# Reading a nanobody interface with a CENP-V/GFA domain protein

The starting design is a 119-residue nanobody that uses all three of its binding loops, the CDRs, to sit against a fungal (Dikarya) CENP-V/GFA domain-containing protein.

Target sequence, possibly a single domain: MPKGSCLCGDIQYEYTGEPTLTALCHCNACQKWCGATSSSNLLLSRTQFKLVQGTPKTFEMPGDSGKINKRSFCGTCGSSLFGELELLPELIGIKAGTLDNGAADYGKVATEFYTEKRVGFCRAIDGAKQEPKFGN

Starting nanobody: QVQLVESGGGLVQAGGTLKLSCAASGSTSTIYNMAWYRQAPGKQRELVASILLGVITKYADSVKGRFTISKDNAENTLYLRMNSLKPEDTAVYYCKADATRRGELYDYWGQGTQVTVSS

Computed backbone of the complex, before any changes:
């Protein structure tokens, strides 16, 4: 049962089973929110995810579809933990970098989103579907 | 493992409508993308439509506006509703599913269903 946490440990979560999708997202919002070239994501059914300690803060804004993206993070240390898309209400996307005990290394990346925003020094991952935007 | 079984093919006159179904069974919760491909005699298999995460659709230019892909998550069934059919839509139509499992990527194919559009 993989477990995850924020940097300071105040927020802890766990999940069961296999993710529906493993993805990198290169959009500007992910770059800013994660402070990185991209976000690394496991998309899960909400029934697979359990927040077991603490209460994250949230930030909401519309994505490209006009639907709301809700981003949950630790109010103490700032770690970006997981996101929820109104467009996909049954799913939750955890930020793989917050997984504990090496679980951030989940294997193959199935899809890269917003590849048109990929920074120039990063290369496409072989075998991953390359989507210029979300679902293009 | 995922198994895919297509149905709904047949003979139809030009301008007609068909609805293809693809029943998925097995480890279906790990499927992130499903698609319809088709292969006409002597041609390469081509993407017709895909649906990512059950909601994000893409269509080949040749079918856009005429075909609609959808997925019923409760029944694990992929659909392709084909309107305004043309003789050039004649092909074997294949269901495909893309899945992740234990850190690896898999794709699964159905056996195909024949669609024949007569003039």
């Amino acid at each position: 049962m993989p477990k995850g946490s924020c940097l300071c440990g105040d927020i802890q979560y766990e999940y069961t089973g296999e993710p529906t999708l493993t993805a990198l997202c290169h959009c500007n919002a992910c770059q800013k929110w994660c402070g990185a070239t991209s976000s690394s994501n496991l998309l899960l059914s909400r029934t697979q995810f359990k927040l077991v300690q603490g209460t994250p803060k949230t930030f909401e804004m519309p994505g490209d579809s006009g639907k709301i993206n809700k981003r949950s993070f630790c109010g103490t240390c700032g770690s970006s933990l997981f996101g929820e898309l109104e467009l996909l209400p049954e799913l939750i996307g955890i930020k793989a970098g917050t997984l504990d005990n090496g679980a951030a290394d989940y294997g193959k990346v199935a899809t890269e989103f917003y590849t048109e925003k990929r920074v120039g020094f990063c290369r496409a991952i072989d075998g991953a579907k390359q989507e210029p935007k979300f679902g293009n | 493992q995922v198994q895919l079984v297509e149905s709904g093919g047949g003979l139809v006159q030009a301008g007609g409508t068909l609805k293809l179904s693809c029943a998925a069974s097995g480890s279906t919760s790990t499927i992130y993308n499903m698609a319809w491909y088709r292969q006409a005699p002597g041609k390469q298999r081509e993407l017709v439509a895909s649906i990512l995460l059950g909601v994000i659709t893409k269509y080949a230019d040749s079918v856009k506006g005429r075909f609609t892909i959808s997925k019923d998550n409760a029944e694990n069934t992929l659909y392709l509703r084909m309107n305004s059919l043309k003789p050039e839509d004649t092909a074997v139509y294949y269901c495909k599913a893309d899945a992740t499992r234990r850190g690896e990527l898999y794709d699964y194919w159905g056996q195909g269903t024949q669609v024949t559009v007569s003039s």

Numbering runs sequentially along each chain, not by an antibody scheme. CDR1 lies by the target's Glu18, Thr20 and Leu21. CDR2 covers its Leu88, Phe113 and C-terminal tail, while CDR3 reaches its Pro19, Lys108 and Lys129.

Every structure and binding effect here is inferred by computation, not observed. Each variant mutates the best nanobody so far, the template, and is compared with it. The template changes only where stated.

## 1. Arg102Val/Gly103Trp/Glu104Trp

Problem: Assume Arg102Val/Gly103Trp/Glu104Trp were introduced in CDR3. Arg102 and Gly103 make backbone hydrogen bonds to the target's Glu18 and Lys108, and Glu104 pairs with Lys108. Is binding predicted to drop?

Solution: Yes, sharply. No reliable complex emerges. Trading charged and flexible residues for bulky hydrophobic ones probably suits this polar edge poorly.

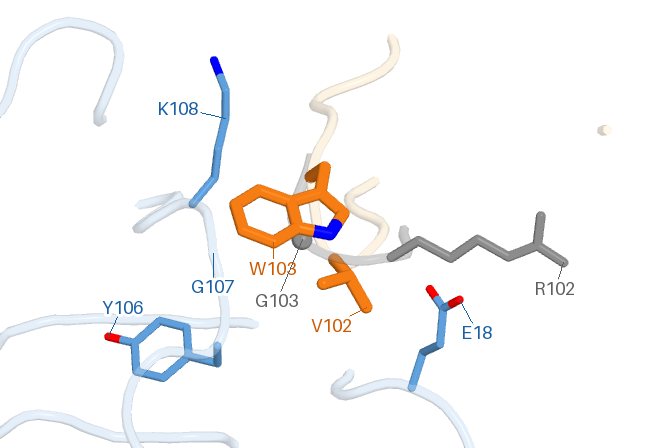
Gly103Trp and Arg102Val, with old side chains gray, new ones orange, and target Glu18 and Tyr106 to Lys108 blue. Dashes in these pictures mark polar contacts in a single prediction; the discussion ignores those that don't recur across predictions.

## 2. Ile31Phe/Tyr32Gln/Thr100Leu

Problem: Before Ile31Phe/Tyr32Gln/Thr100Leu goes on the order sheet, does it hurt binding? Ile31 grazes the target's Thr20, Tyr32 rests against its Leu21, Ala110 and Lys129, and Thr100 hydrogen-bonds to its Pro19 backbone.

Solution: Yes, predicted binding suffers. Phe31 stays peripheral, Leu100 trades the hydrogen bond for contact with target Leu21 and Thr22, and Gln32 keeps only Leu21. The Glu104 salt bridge also goes. Losing the broad ring at 32 may contribute.

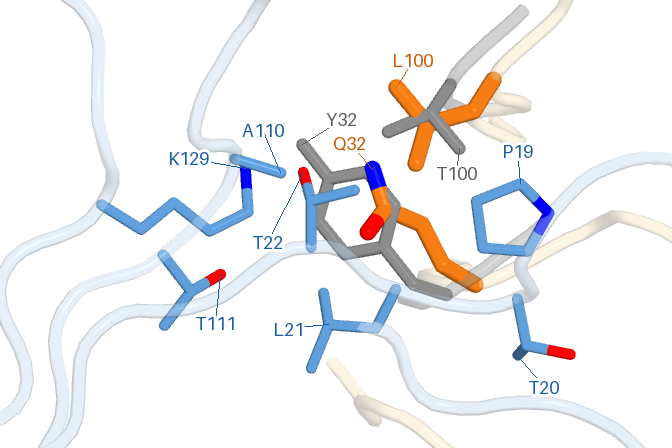
Tyr32Gln and Thr100Leu near target Pro19 to Thr22, Ala110 and Lys129.

## 3. Leu52Glu/Ile56Val/Arg102Gly

Problem: Leu52Glu/Ile56Val/Arg102Gly changes residues that meet the target's Phe113, its Phe134 and Gly135, and its Glu18, respectively. What is the predicted effect on binding?

Solution: Negative, and strongly so. The variant finds no convincing placement. A carboxylate against a phenylalanine is the natural suspect, since burying charge is costly.

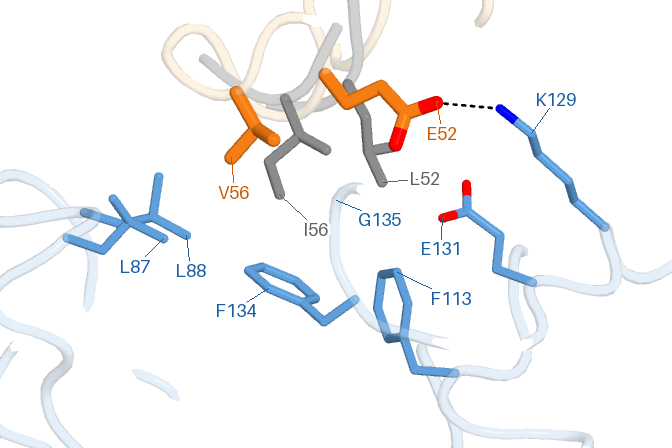
Leu52Glu and Ile56Val near target Leu88, Phe113 and Phe134.

## 4. Leu53Val/Asp98Gln/Leu105Glu

Problem: Is Leu53Val/Asp98Gln/Leu105Glu expected to enhance or reduce affinity? Leu53 nestles among the target's Leu21, Leu43 and Leu88, Asp98 pairs with its Lys129, and Leu105 lies against its Lys108 and Ala110.

Solution: It is expected to reduce it. The nanobody docks differently: Val53 meets target Leu88, Phe113 and Phe134, Gln98 has no lasting partner, and Glu105 pairs with target Lys67. The new salt bridge apparently cannot repay what is lost.

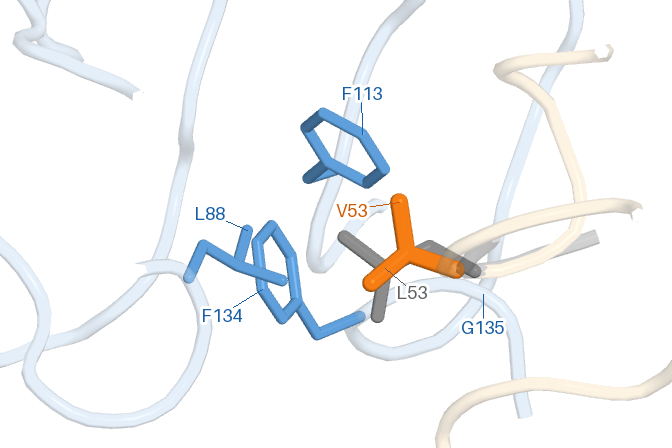
Leu53Val near target Leu88, Phe113 and Phe134, with the old binder overlaid on the new pose.

## 5. Lys58Arg/Leu105Ile

Problem: Assume Lys58Arg/Leu105Ile were introduced. Lys58 forms a salt bridge with the target's Glu131 and touches its Asn136, while Leu105 meets its Lys108 and Ala110. Is binding predicted to drop?

Solution: Yes, it is. Both replacements keep those partners, but Tyr32 and Asp98 no longer sit snugly against target Lys129. Even conservative swaps may disturb neighbors, though the contacts do not show how.

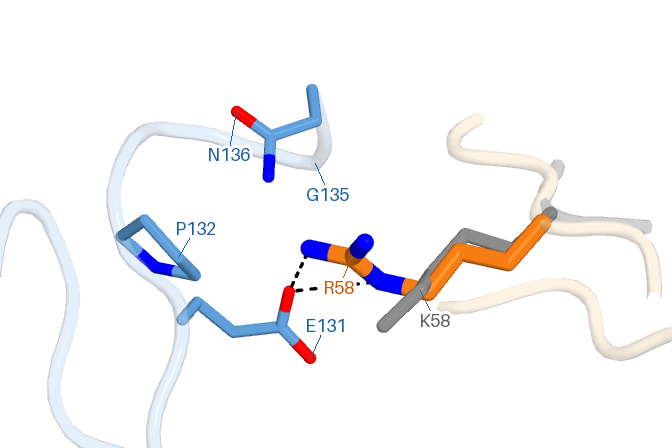
Lys58Arg beside target Glu131 and Asn136.

## 6. Asn33Gly/Leu53Gly/Lys58Asn

Problem: Before we order Asn33Gly/Leu53Gly/Lys58Asn, does it hurt binding? Asn33 touches the target's Lys129, Leu53 its leucine cluster, and Lys58 its Glu131 and Asn136.

Solution: Yes, predicted binding suffers badly, and no dependable docking results. The glycines remove side chains and loosen the loops, and stripping Leu53 probably leaves a hydrophobic gap.

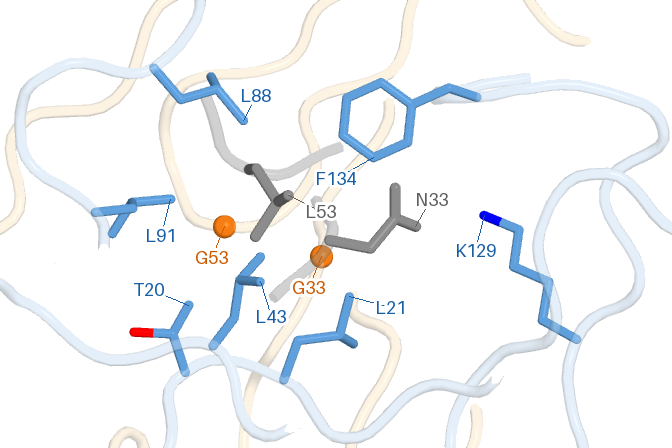
Leu53Gly and Asn33Gly near target Leu21, Leu43, Leu88 and Lys129.

## 7. Lys58Ser/Arg102Pro/Gly103Tyr

Problem: Lys58Ser/Arg102Pro/Gly103Tyr alters the salt-bridge partner of target Glu131 and the residues whose backbones bond to target Glu18 and Lys108. What is the predicted effect?

Solution: Negative. Pro102 and Tyr103 merely lean on target Glu18 and Gly107, and Ser58 only brushes the tail. Both backbone bonds and the salt bridges of Lys58 and Glu104 disappear, probably outweighing a new bond from Thr57 to target Asn136.

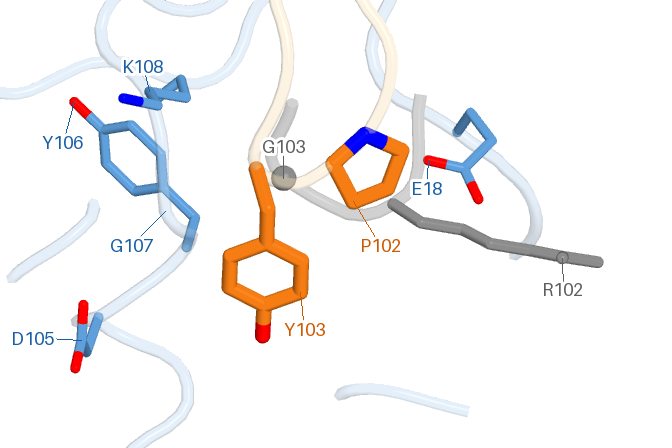
Gly103Tyr and Arg102Pro near target Glu18, Gly107 and Lys108.

## 8. Thr30Lys/Asn33Gln/Leu105Gln

Problem: Is Thr30Lys/Asn33Gln/Leu105Gln expected to strengthen or weaken binding? The old residues touch the target's Glu18, its Lys129, and its Lys108 and Ala110, respectively.

Solution: It is expected to weaken it. Lys30 pairs with target Glu18, Gln33 hydrogen-bonds to Glu131 and Asn136, and Gln105 bonds to the Ala110 backbone. But the nanobody shifts, pulling Tyr32 off target Ala110 and Lys129, and Leu53 off Leu21. The polar gains seem not to cover that lost packing.

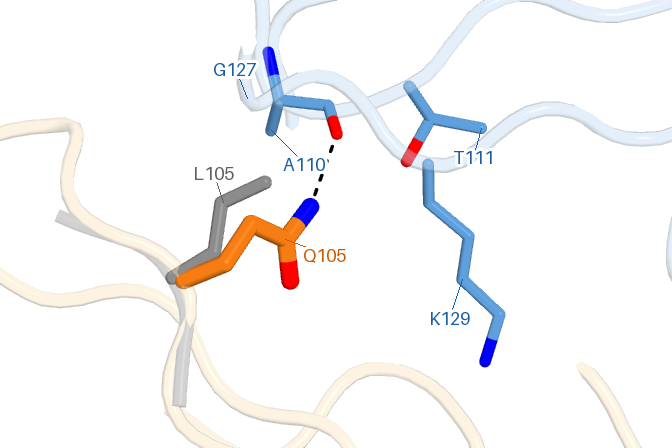
Leu105Gln near target Ala110 and Lys129, with the old binder overlaid on the new pose.

## 9. Asn33Arg/Leu53Gly/Ile56Asn

Problem: Assume Asn33Arg/Leu53Gly/Ile56Asn were introduced. Asn33 touches the target's Lys129, Leu53 its leucines, and Ile56 its Phe134 and Gly135. Is binding predicted to drop?

Solution: Yes, steeply, with no trustworthy complex. CDR2 gives up hydrophobic side chains that likely anchor it, and Arg33 may repel target Lys129.

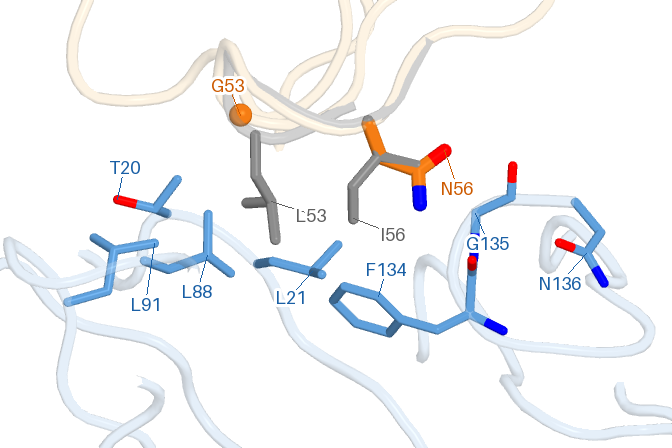
Leu53Gly and Ile56Asn near target Leu21, Leu88 and Phe134, with the variant overlaid on the earlier pose.

## 10. Asp98Glu/Arg102Lys

Problem: Before Asp98Glu/Arg102Lys goes on the order sheet, does it hurt binding? Asp98 pairs with the target's Lys129, and the Arg102 backbone bonds to its Glu18.

Solution: No, it is predicted to help, and this variant becomes the template. Both interactions survive, while nanobody Lys96 no longer sits close to target Lys129. The longer glutamate may hold that lysine away from a like charge, though neither mutation is tested alone.

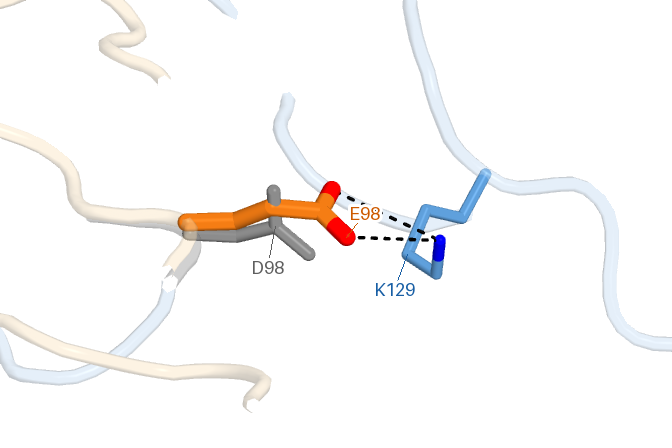
Asp98Glu beside target Lys129.

## 11. Ile31Pro/Glu98Asp/Gly103Ala

Problem: Ile31Pro/Glu98Asp/Gly103Ala changes residues that skim target Thr20, pair with Lys129, and bond to the Lys108 backbone, respectively. What is the predicted effect?

Solution: Negative. All three keep their partners, and Tyr32 gains contact, but Ser29 and Thr30 let go of target Thr20 and Glu18. Proline may reshape CDR1, and the return to Asp98 may also cost something.

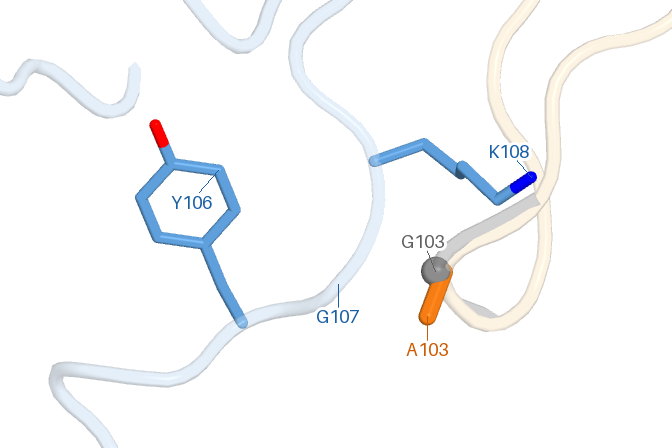
Gly103Ala near target Tyr106 to Lys108.

## 12. Thr57Leu/Thr100Tyr/Gly103Arg

Problem: Is Thr57Leu/Thr100Tyr/Gly103Arg expected to enhance or reduce affinity? Thr57 has no steady partner, while Thr100 and Gly103 hydrogen-bond to the backbones of target Pro19 and Lys108.

Solution: It is expected to enhance it, and all three mutations enter the template. Tyr100 lies against target Pro19 and Thr22 and bonds to the Tyr106 backbone. Arg103 keeps the Lys108 bond, stretches along Tyr106 and Gly107, and forms a salt bridge and hydrogen bond with Asp105. Leu57 only grazes target Asn136.

The wider CDR3 grip likely explains the gain, which comes even though Ser29 and Thr30 lose their contacts and Glu104 its salt bridge.

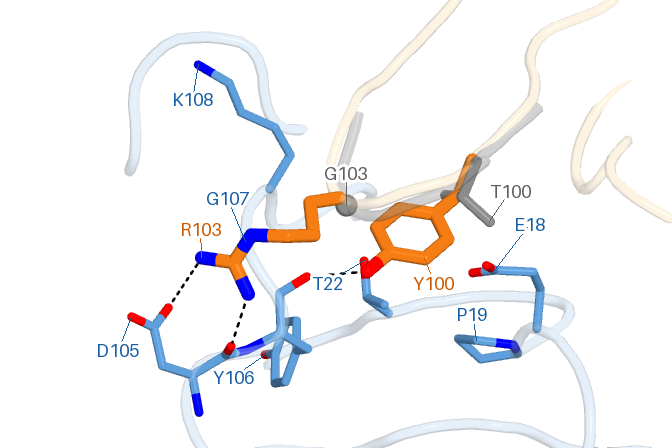
Gly103Arg and Thr100Tyr near target Pro19, Thr22 and Asp105 to Lys108.

## 13. Tyr32Trp/Val55Trp/Leu105Ile

Problem: Assume Tyr32Trp/Val55Trp/Leu105Ile were introduced. Tyr32 now touches the target's Leu21 and Ala110, Val55 its Leu88, and Leu105 its Lys108 and Ala110. Is binding predicted to drop?

Solution: Yes, it falls. Yet Trp32 adds target Thr20 and Lys129, Trp55 adds Leu87, and Ile105 keeps its partners, so contacts do not explain the result. Leu105Ile also features in variant 5, which makes it a suspect.

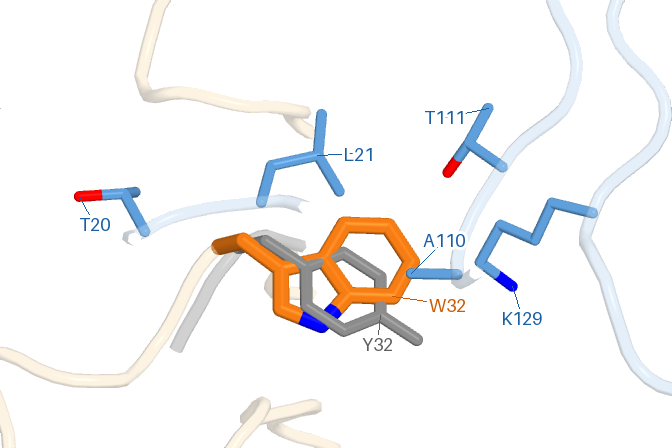
Tyr32Trp near target Thr20, Leu21, Ala110 and Lys129.

## 14. Tyr32Trp/Leu57Thr/Lys102Arg

Problem: Before we order Tyr32Trp/Leu57Thr/Lys102Arg, does it hurt binding? Tyr32 meets the target's Leu21 and Ala110, Leu57 skims its Asn136, and the Lys102 backbone bonds to its Glu18.

Solution: No, predicted binding improves, making this the template. Trp32 spans target Thr20, Leu21, Ala110, Thr111 and Lys129. The restored Thr57 bonds backbone to backbone with Asn136, and Arg102 keeps the Glu18 bond. CDR2 resettles, leaving target Leu21 and Gly135 but gaining contact with Leu87, Leu91 and Phe134.

The larger ring plausibly fills its site better, which would put the trouble in variant 13 with its companions.

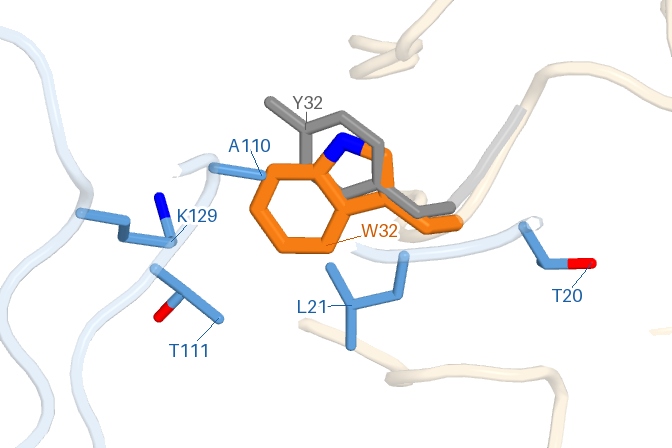
Tyr32Trp near target Thr20, Leu21, Ala110, Thr111 and Lys129.

## 15. Lys58Asp/Arg103Tyr

Problem: Lys58Asp/Arg103Tyr replaces the partner of target Glu131 and the residue gripping target Asp105 through Lys108. What is the predicted effect?

Solution: Negative, by a wide margin. Tyr103 touches only target Tyr106 and Asp58 only Asn136, and Thr57 and Tyr59 lose their bonds to the tail. Dismantling the arginine's network is probably costly, and Asp58 may repel Glu131.

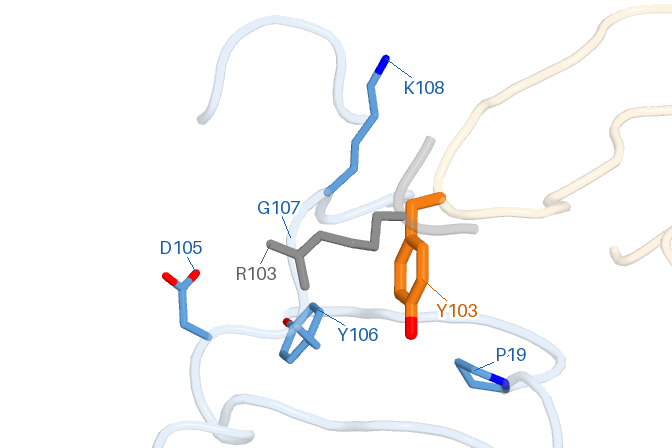
Arg103Tyr near target Asp105 to Lys108.

## 16. Trp32Tyr/Tyr59Asn/Tyr100Phe

Problem: Is Trp32Tyr/Tyr59Asn/Tyr100Phe expected to raise or lower affinity? Trp32 spans the site around target Leu21 and Ala110, the Tyr59 backbone bonds to target Asn136, and Tyr100 bonds to the target's Tyr106 backbone.

Solution: It is expected to lower it. Tyr32 retains only target Leu21 and Ala110, and Asn59 disengages. Phe100 still covers Pro19 and Thr22, and adds Lys108, but has no hydroxyl to offer Tyr106. Any of these losses could contribute.

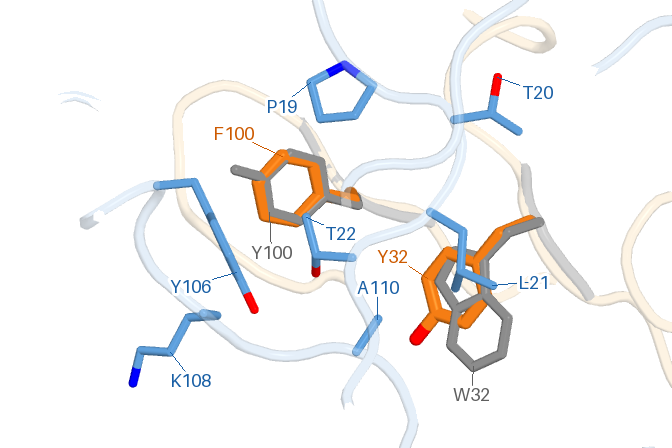
Tyr100Phe and Trp32Tyr near target Pro19, Leu21, Tyr106 and Ala110.

## 17. Lys58Tyr/Glu98Tyr

Problem: Assume Lys58Tyr/Glu98Tyr were introduced at the residues that pair with target Glu131 and Lys129. Is binding predicted to drop?

Solution: No, it is predicted to stay about level, and the template stands. Both salt bridges go, but Tyr58 rests on target Asn136 and Tyr98 on Lys129. Their packing, and relief of the like-charge approach between Lys96 and target Lys129, may compensate.

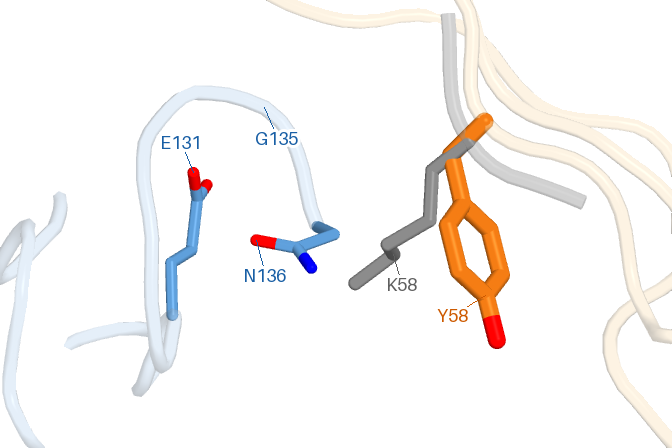
Lys58Tyr near target Glu131 and Asn136.

## 18. Lys58Asn/Tyr59Lys/Glu98Asp

Problem: Before Lys58Asn/Tyr59Lys/Glu98Asp goes on the order sheet, does it hurt binding? The old residues engage target Glu131, Asn136 and Lys129.

Solution: No, the prediction is essentially neutral, and the template is kept. Asn58 touches target Asn136, while Lys59 and Asp98 have no stable partners. The same salt bridges vanish without tyrosines to replace them, suggesting they matter little in this template.

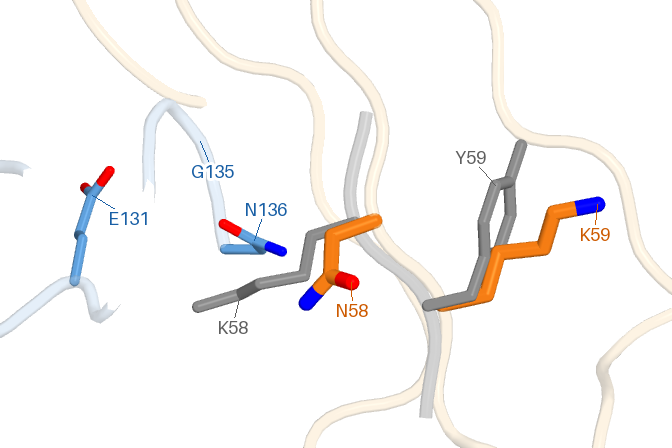
Lys58Asn and Tyr59Lys near target Glu131 and Asn136.

## What this target wants

The best design is variant 14, carrying Tyr32Trp/Asp98Glu/Thr100Tyr/Gly103Arg relative to the start. It is predicted to bind far better, with a confidently modelled interface.

Final nanobody: QVQLVESGGGLVQAGGTLKLSCAASGSTSTIWNMAWYRQAPGKQRELVASILLGVITKYADSVKGRFTISKDNAENTLYLRMNSLKPEDTAVYYCKAEAYRRRELYDYWGQGTQVTVSS

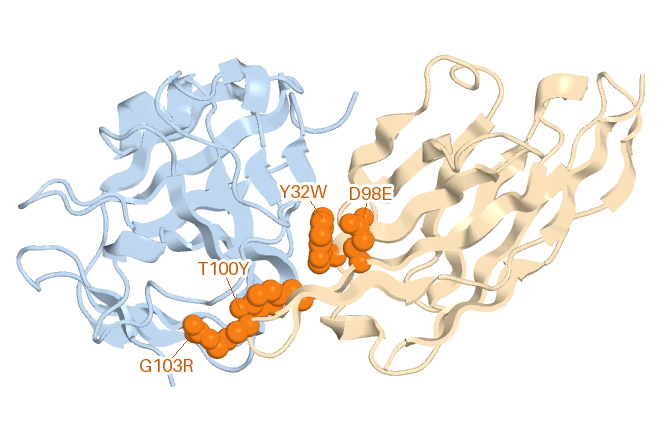
The final complex, with the target pale blue, the nanobody pale orange, and side chains that differ from the start as orange spheres.

Mutations always come in groups here, so each preference is an inference. The predictions favor a large aromatic at nanobody position 32, against target Leu21 and Ala110. They favor hydrophobic Leu52, Leu53, Val55 and Ile56 over the patch formed by target Leu87, Leu88, Leu91, Phe113 and Phe134.

In CDR3, they favor side chains that both pack and hydrogen-bond: Tyr100 reaching the target's Tyr106 backbone, and Arg103 reaching its Asp105. Position 102 bonds through its backbone and takes arginine or lysine. Leu105 is best left alone, since every variant changing it fares worse.

The salt bridges from Lys58 and Glu98 look negotiable once the rest is in place. What the predictions discourage is glycine, charge or polarity in the hydrophobic part of CDR2, an acid facing target Glu131, and new polar contacts bought at the cost of existing packing.